# A nanobody against a phage tail assembly chaperone

The site on this tail assembly chaperone from Caudoviricetes sp. posed a familiar chemical problem. Its helices and loop mixed greasy side chains with amides and charges, so a binder had to cover nonpolar surface without burying polar groups that lacked a partner. No one measured binding; every structure and effect described here came from a computational prediction.

Target sequence: MQKIKINATSIGREKPVVLPVTVANVKKTLEFQAKQYNDGKKLEKYFQDGQADTSDVDFLLDNNLVMANQLDNIVKYITDVLELTDEEVEKLNNASTNDVYTLSSEISSKFINPSGEEVEEGGTPSKPQQSINEH

Starting nanobody: QVQLVESGGGLVQAEGSLRLSCLVSGDMFFLNIMGWYRQAPGKQREFVARIIIGGSIKYADSVRGRFTISKDNSKKTLYLQMGSLQPEDTAVYYCRLLNLYDYWGQGTQVTVSS

Predicted structure:
Amino acid sequence: MQKIKINATSIGREKPVVLPVTVANVKKTLEFQAKQYNDGKKLEKYFQDGQADTSDVDFLLDNNLVMANQLDNIVKYITDVLELTDEEVEKLNNASTNDVYTLSSEISSKFINPSGEEVEEGGTPSKPQQSINEH
Amino acid sequence: QVQLVESGGGLVQAEGSLRLSCLVSGDMFFLNIMGWYRQAPGKQREFVARIIIGGSIKYADSVRGRFTISKDNSKKTLYLQMGSLQPEDTAVYYCRLLNLYDYWGQGTQVTVSS
């Protein structure tokens, strides 16, 4: 089974997290991307000729709410895919927005295009001679 | 705290291509509405292209099919790939980033000679 490798040091995972490219994980990723797109699309009504009135209170409020909801969706997506503990969710919520977004982007992009990733096989068989002395 | 630095403008012949870059500093690159605008001499600034988080993209009708907006999140850079350039595309091109605040770059000149 094809697998991807995720660097999640921002939430305290010291080693890369290895995730299988399953139907379930790809589906979670496609649903996540769709939610982000649909939330951002809610702002389209405020643009006339590519410009929005930045003094419009309704626009400012909706922009803030879309941004907040997109962050919530990102946290939920990472939590679901990495199966985070409550402690790790707290670390994620206390991380910078750049770290959180970068982690979600790494996970989602690798599930959508895993062919560019080196597949790490689990349970490397010891070569008879080399591994006999390992401990 | 956000800084926008455009580059990649210049002189190019008609039917030529250019790629504009906008390097963004700051924590909120990934949550922003970002876009390209342009202003020709004696005209109002006009919309060229926009991308939002989640990937919704819009183009002005005058550039659809010729220009492509994209982001490289690892480099925190917004791009505008401009193809099939015409003299009418001559303008100063501005990068814009909109979040809680509205940020504009200083602009980069694009000149298309016939």

Residues were numbered sequentially along each chain, not by an antibody scheme. All mutations were in the binder, and each mutant was built on the running best and compared with it.

## The helical face and adjoining loop

The first mutant was Ile52→Leu + Arg96→Tyr, in CDR2 and CDR3. Neither old residue had assignable contacts, because the starting model had no reliable pose. Predicted affinity was higher, and both mutations were kept. Leu52 settled against target Leu43, Glu44 and Phe47, while Tyr96 found no consistent partner. This suggested a nonpolar anchor at 52, although the two effects were not separated.

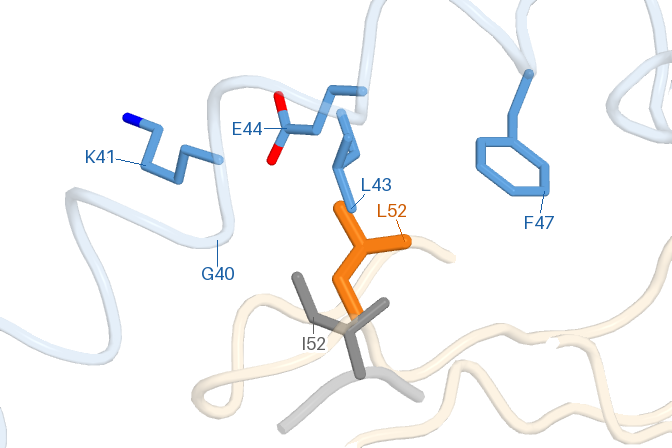
Ile52→Leu near target Leu43, Glu44 and Phe47, with the old side chain gray, the new one orange and target residues blue. In every panel, a dashed line is a polar contact in that particular model; the text follows the consensus of the predictions, so the two can differ.

Leu98→Val shortened a CDR3 side chain that lay on target Phe47 and Phe59. Predicted binding was stronger, making this the running best. Val98 only grazed target Gly50, Gln51 and Thr54, but binder Lys58 gained a salt bridge to target Asp49 and Tyr96 a hydrogen bond to the Gly50 backbone. The smaller residue may have let the target loop sit differently.

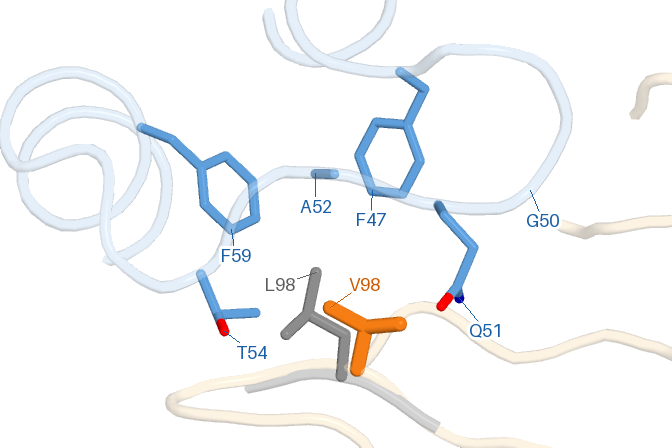
Leu98→Val among target Phe47, Gly50, Gln51, Thr54 and Phe59.

Leu31→Val + Gly55→Asp altered a CDR1 leucine resting on target Tyr101 and a CDR2 glycine skimming target Tyr37 and Glu121. Predicted affinity was far lower, and no dependable pose remained. Lost reach at 31 or an acid near Glu121 could each have contributed.

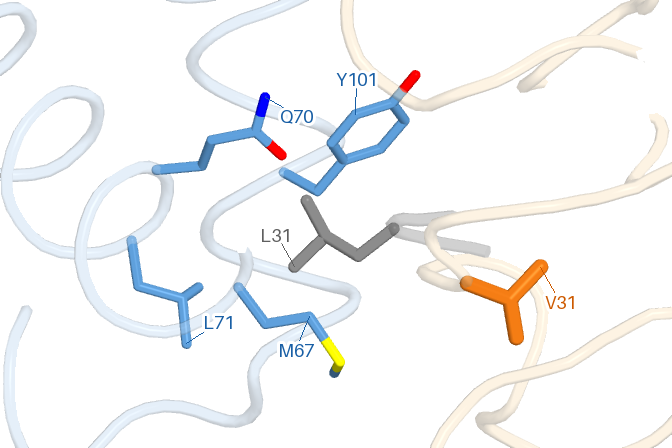
Leu31→Val beside target Met67, Gln70, Leu71 and Tyr101.

Tyr96→Arg restored the original residue in place of a tyrosine that contacted target Gly50 and hydrogen-bonded to its backbone. Predicted binding was weaker. The pose shifted, Arg96 merely brushed target Ala52 and Thr54, and the Lys58 salt bridge disappeared. In this setting, arginine apparently failed to replace the tyrosine's hold on the loop.

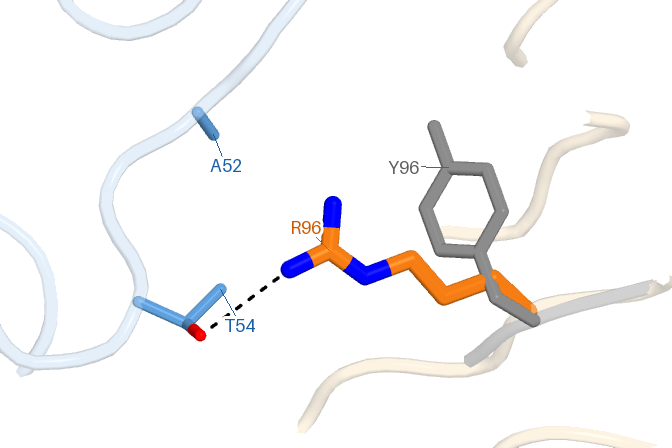
Tyr96→Arg near target Ala52 and Thr54, with the old binder laid onto the new pose.

## CDR1 beside target Asn98 and Tyr101

Phe30→Ile replaced a ring that lay against target Asn98 and Tyr101. It was predicted to diminish binding greatly, and the model could no longer place the binder with confidence. A branched aliphatic group was probably a poor substitute for a flat aromatic face.

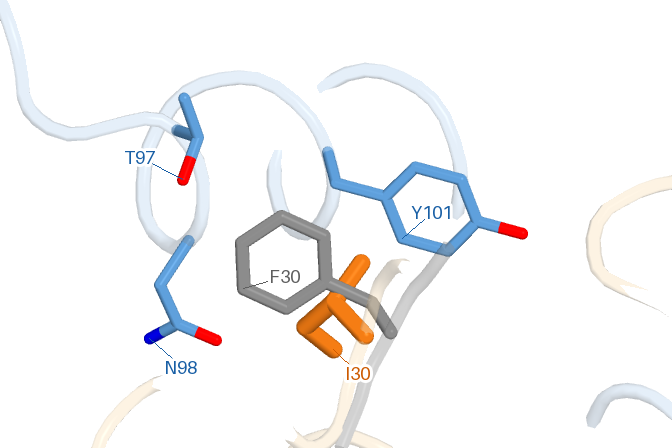
Phe30→Ile next to target Thr97, Asn98 and Tyr101.

Phe30→Ser exchanged the same ring for a small polar group. Predicted affinity was lower, though less drastically. In a shifted pose, Ser30 hydrogen-bonded to target Asn98 and still touched Tyr101. That bond, unavailable to isoleucine, may have partly offset the missing ring.

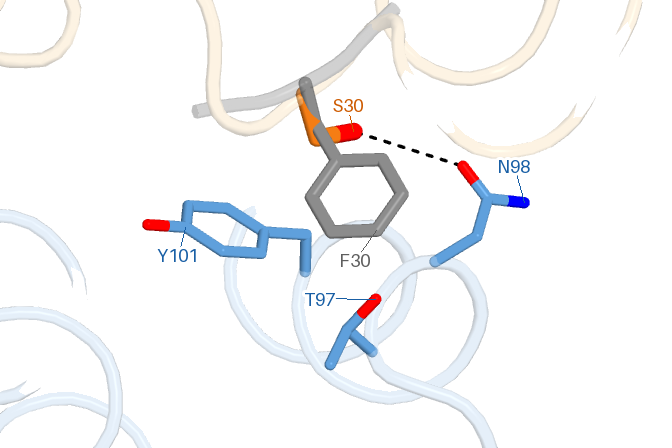
Phe30→Ser with target Thr97, Asn98 and Tyr101.

## The surface around target Leu43, Phe47 and Gln70

Ile53→Pro + Tyr96→Arg + Leu100→Asn changed CDR2 and CDR3 together. Ile53 had leaned on target Gln70, Tyr96 had held the Gly50 backbone, and Leu100 had lightly touched Thr54 and Leu60. Predicted binding was stronger, and all three were carried forward. The pose moved: Pro53 met target Leu43 and made a backbone hydrogen bond to Gln70, Arg96 bonded to the Ala52 backbone, and Asn100 rested on Leu60. Since arginine alone had been unfavorable, its value may have depended on the accompanying mutations.

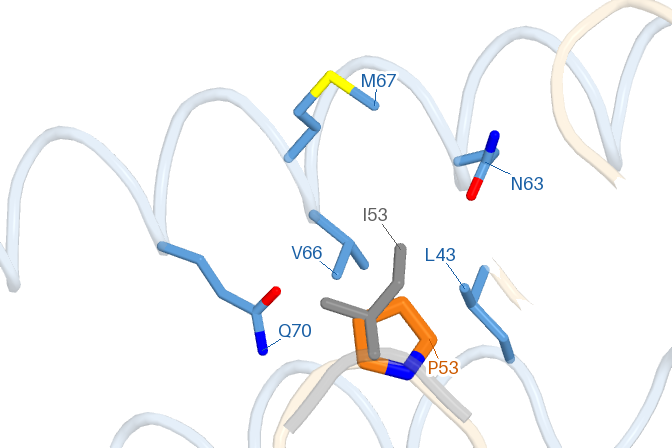
Ile53→Pro amid target Leu43, Asn63, Met67 and Gln70.

Arg50→Asp + Ile57→Leu changed two CDR2 residues, the arginine in glancing contact with target Glu44 and Phe47, the isoleucine without a regular partner. Predicted affinity was much lower, with no reliable pose. Repulsion between Asp50 and target Glu44 was plausible but was not tested alone.

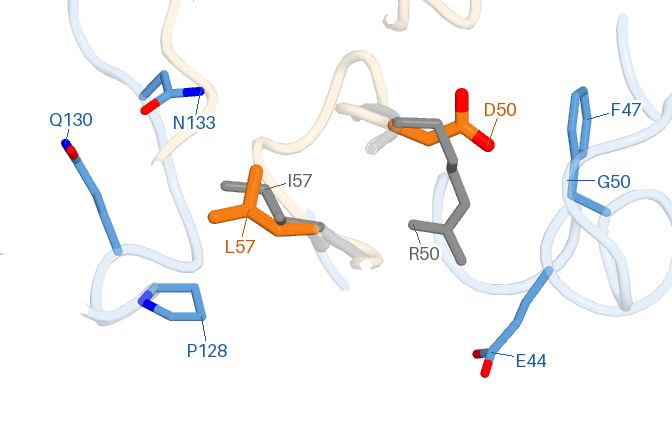
Arg50→Asp + Ile57→Leu laid onto the earlier design's pose, with target Glu44, Phe47, Gly50 and Gln130.

Ile33→Pro altered a CDR1 residue touching target Leu43, Phe47 and Phe59. The mutation was predicted to boost binding and joined the running best. Pro33 retained only Phe47, and binder Asp27 lost contact with target Asn98. The contacts did not explain the gain; a stiffer loop was one possibility.

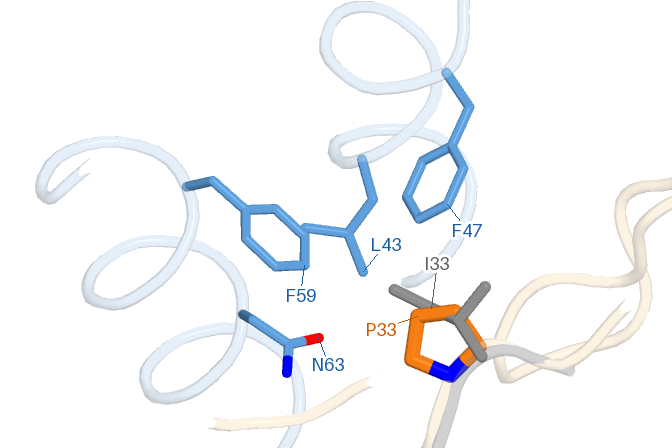
Ile33→Pro facing target Leu43, Phe47, Phe59 and Asn63.

In Arg50→Trp + Pro53→His + Asp102→His, the outgoing arginine lay on target Phe47, the proline engaged Leu43 and Gln70, and the CDR3 aspartate grazed Thr54. Predicted binding was far weaker. Trp50 covered target Phe47 and Ala52, His53 hydrogen-bonded to Asn63 and Gln70, and His102 met Thr54. However, binder Leu31 lost target Met67 and Gln70, and Pro33 lost Phe47, suggesting that the added bulk displaced CDR1.

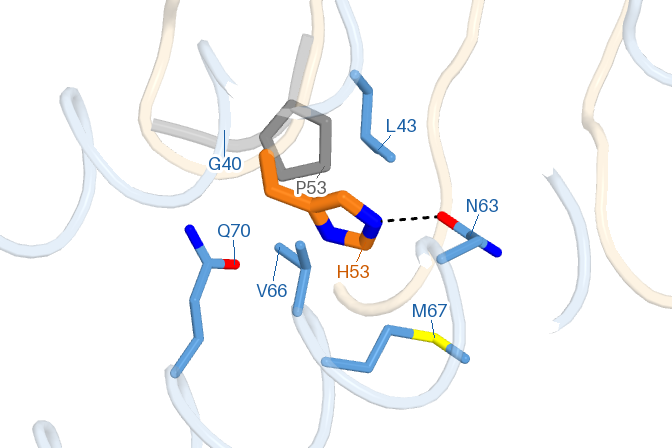
Pro53→His among target Leu43, Asn63, Val66, Met67 and Gln70.

Leu52→Gly + Gly55→Ala removed the side chain covering target Leu43, Glu44 and Phe47 and added a methyl where glycine had skimmed Tyr37. Predicted affinity was sharply lower, and the pose became uncertain. Uncovering the nonpolar patch was a likely cause, though Ala55 may have shared responsibility.

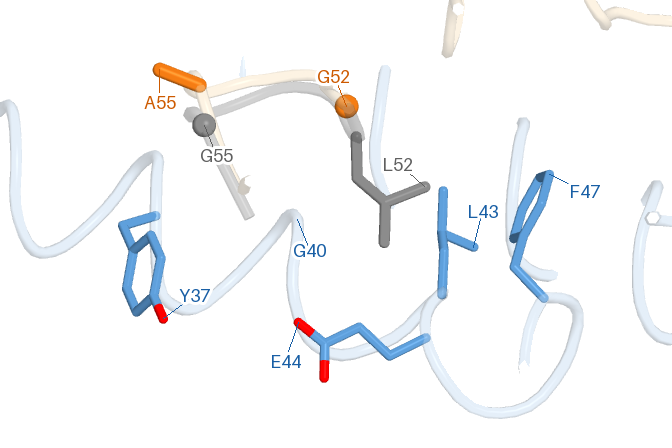
Leu52→Gly + Gly55→Ala near target Tyr37, Leu43, Glu44 and Phe47.

Leu52→His replaced that same leucine with a polar ring. It was predicted to diminish binding severely. His52 kept the old partners, added target Gly40 and hydrogen-bonded to Glu44, but binder Ser56 lost its own bond to Glu44 and Pro53 left target Leu43. The patch seemed to need leucine's shape and hydrophobicity more than new polar contacts.

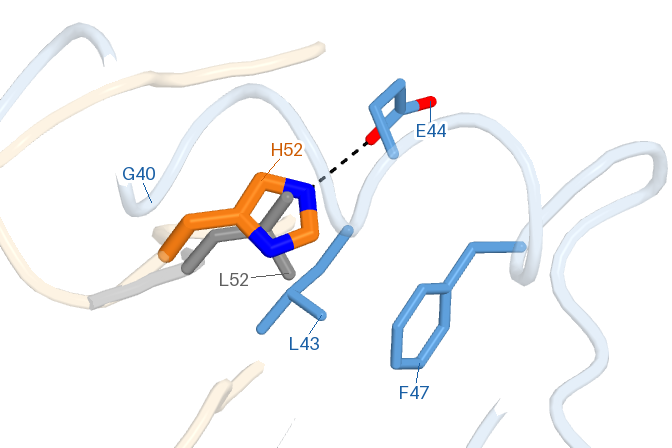
Leu52→His against target Gly40, Leu43, Glu44 and Phe47.

Pro53→Ile + Asn99→Ser + Asn100→Phe replaced the proline at target Leu43 and Gln70, plus two CDR3 asparagines loosely touching the area around Thr54 and Leu60. Predicted binding was much weaker, without a credible pose. Isoleucine at 53 had supported a pose earlier, so the CDR3 mutations or the changed background probably contributed.

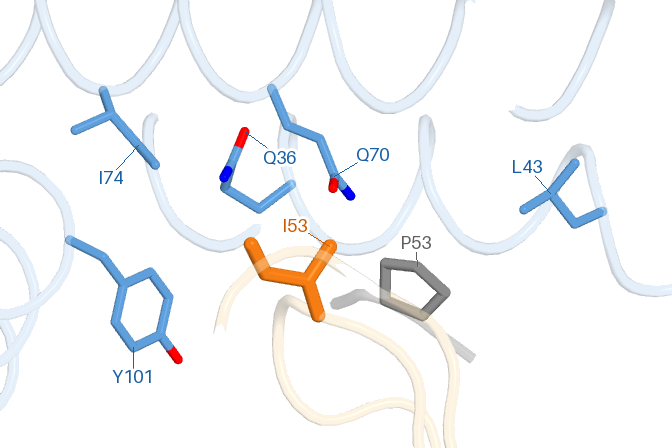
Pro53→Ile near target Gln36, Leu43, Gln70 and Ile74.

## The CDR2 turn and the CDR3 edge

Gly54→Lys put a long, charged side chain where CDR2 just reached target Gln36, Tyr37 and Gln70. Predicted affinity was far lower, and no trustworthy pose emerged. The turn may have lacked room, or needed backbone angles that favor glycine.

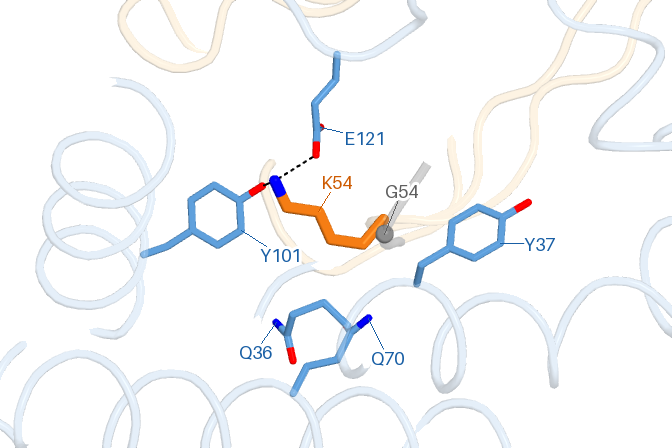
Gly54→Lys beside target Gln36, Tyr37 and Gln70.

Tyr101→Arg changed a CDR3 residue that only brushed target Thr54. Predicted binding was essentially unchanged, and the running best kept its tyrosine. Arg101 made the same faint contact, consistent with a peripheral position.

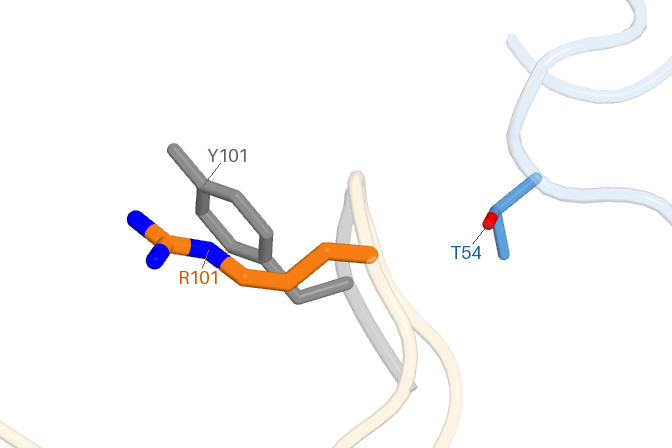
Tyr101→Arg near target Thr54.

Arg50→Gly + Arg96→Lys replaced one arginine lying on target Phe47 and another bonded to the Ala52 backbone. The pair was predicted to diminish binding greatly. Lys96 preserved that bond, but binder Gly50 had no lasting contact, and the hydrogen bonds from Lys58 to the target Gln48 backbone and from framework Asn73 to target Ser105 vanished. Uncovering Phe47 seemed the likelier cause, though it was not isolated.

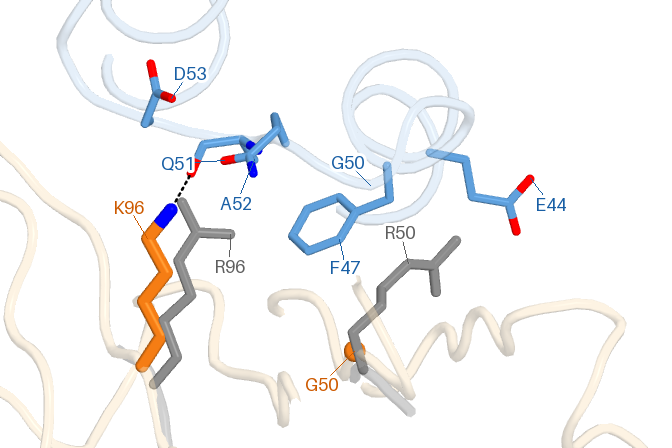
Arg50→Gly + Arg96→Lys with target Glu44, Phe47, Gly50 and Ala52.

Leu31→Gly + Pro53→Lys changed the leucine nestled among target Met67, Gln70, Leu71 and Tyr101 and the proline at Leu43 and Gln70. Predicted affinity was much lower, with the binder's placement unresolved. Emptying a hydrophobic contact and introducing charge beside Leu43 could both have been costly.

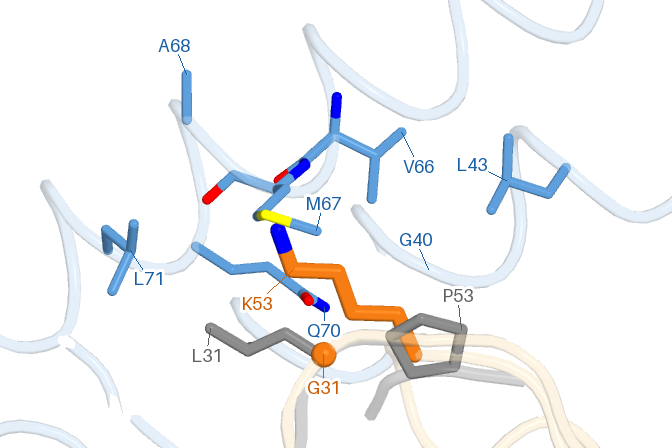
Leu31→Gly + Pro53→Lys laid onto the earlier design's pose, with target Leu43, Met67, Gln70 and Leu71.

Pro53→His on its own replaced the proline engaging target Leu43 and Gln70. Predicted binding was far weaker. His53 hydrogen-bonded to Gln70 but left Leu43, and new framework contacts with target Glu120 and Gly123 did not compensate. Proline's compact, rigid ring probably fitted better, and histidine alone could have accounted for the earlier triple mutant's loss.

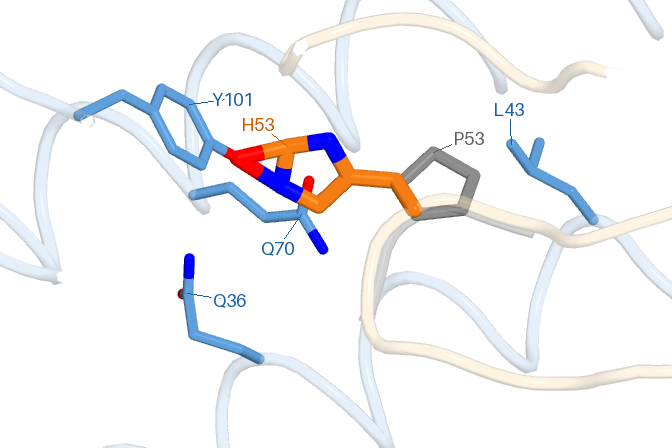
Pro53→His with target Gln36, Leu43, Gln70 and Tyr101.

## The assembled interface

The best design overall was the Ile33→Pro mutant, which differed from the start by Ile33→Pro + Ile52→Leu + Ile53→Pro + Leu98→Val + Leu100→Asn. Its predicted affinity was far higher than the start's, and its interface was modelled with confidence.

Final nanobody: QVQLVESGGGLVQAEGSLRLSCLVSGDMFFLNPMGWYRQAPGKQREFVARILPGGSIKYADSVRGRFTISKDNSKKTLYLQMGSLQPEDTAVYYCRLVNNYDYWGQGTQVTVSS

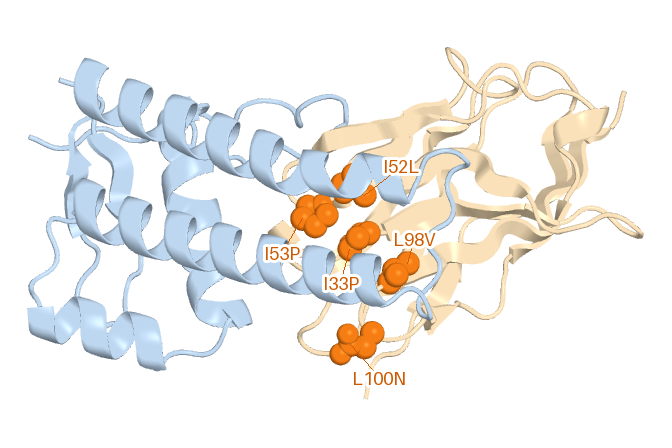
The final complex, with the target pale blue, the binder pale orange and side chains differing from the start as orange spheres.

The predictions favored close nonpolar cover of target Leu43 and Phe47, shared among binder Leu52, Pro53 and Pro33, with Val98 on target Phe59. They also favored an aromatic residue at 30 against target Asn98 and Tyr101, and a small, flexible glycine at 54. Leu31 on the Met67 and Leu71 patch, Arg50 on Phe47, and Gly55 appeared worth keeping, although they were only mutated in combinations.

The favored design added hydrogen bonds from binder Lys58, framework Tyr37 and Arg96 to the target loop backbone, from Ser56 to target Glu44, and from Asn73 to target Ser105. Binder position 101 tolerated arginine. The predictions argued against histidine at 52 or 53, lysine at 54, removing the ring at 30 and, less certainly, an acid at 50. New hydrogen bonds did not make up for losing well-fitted nonpolar side chains.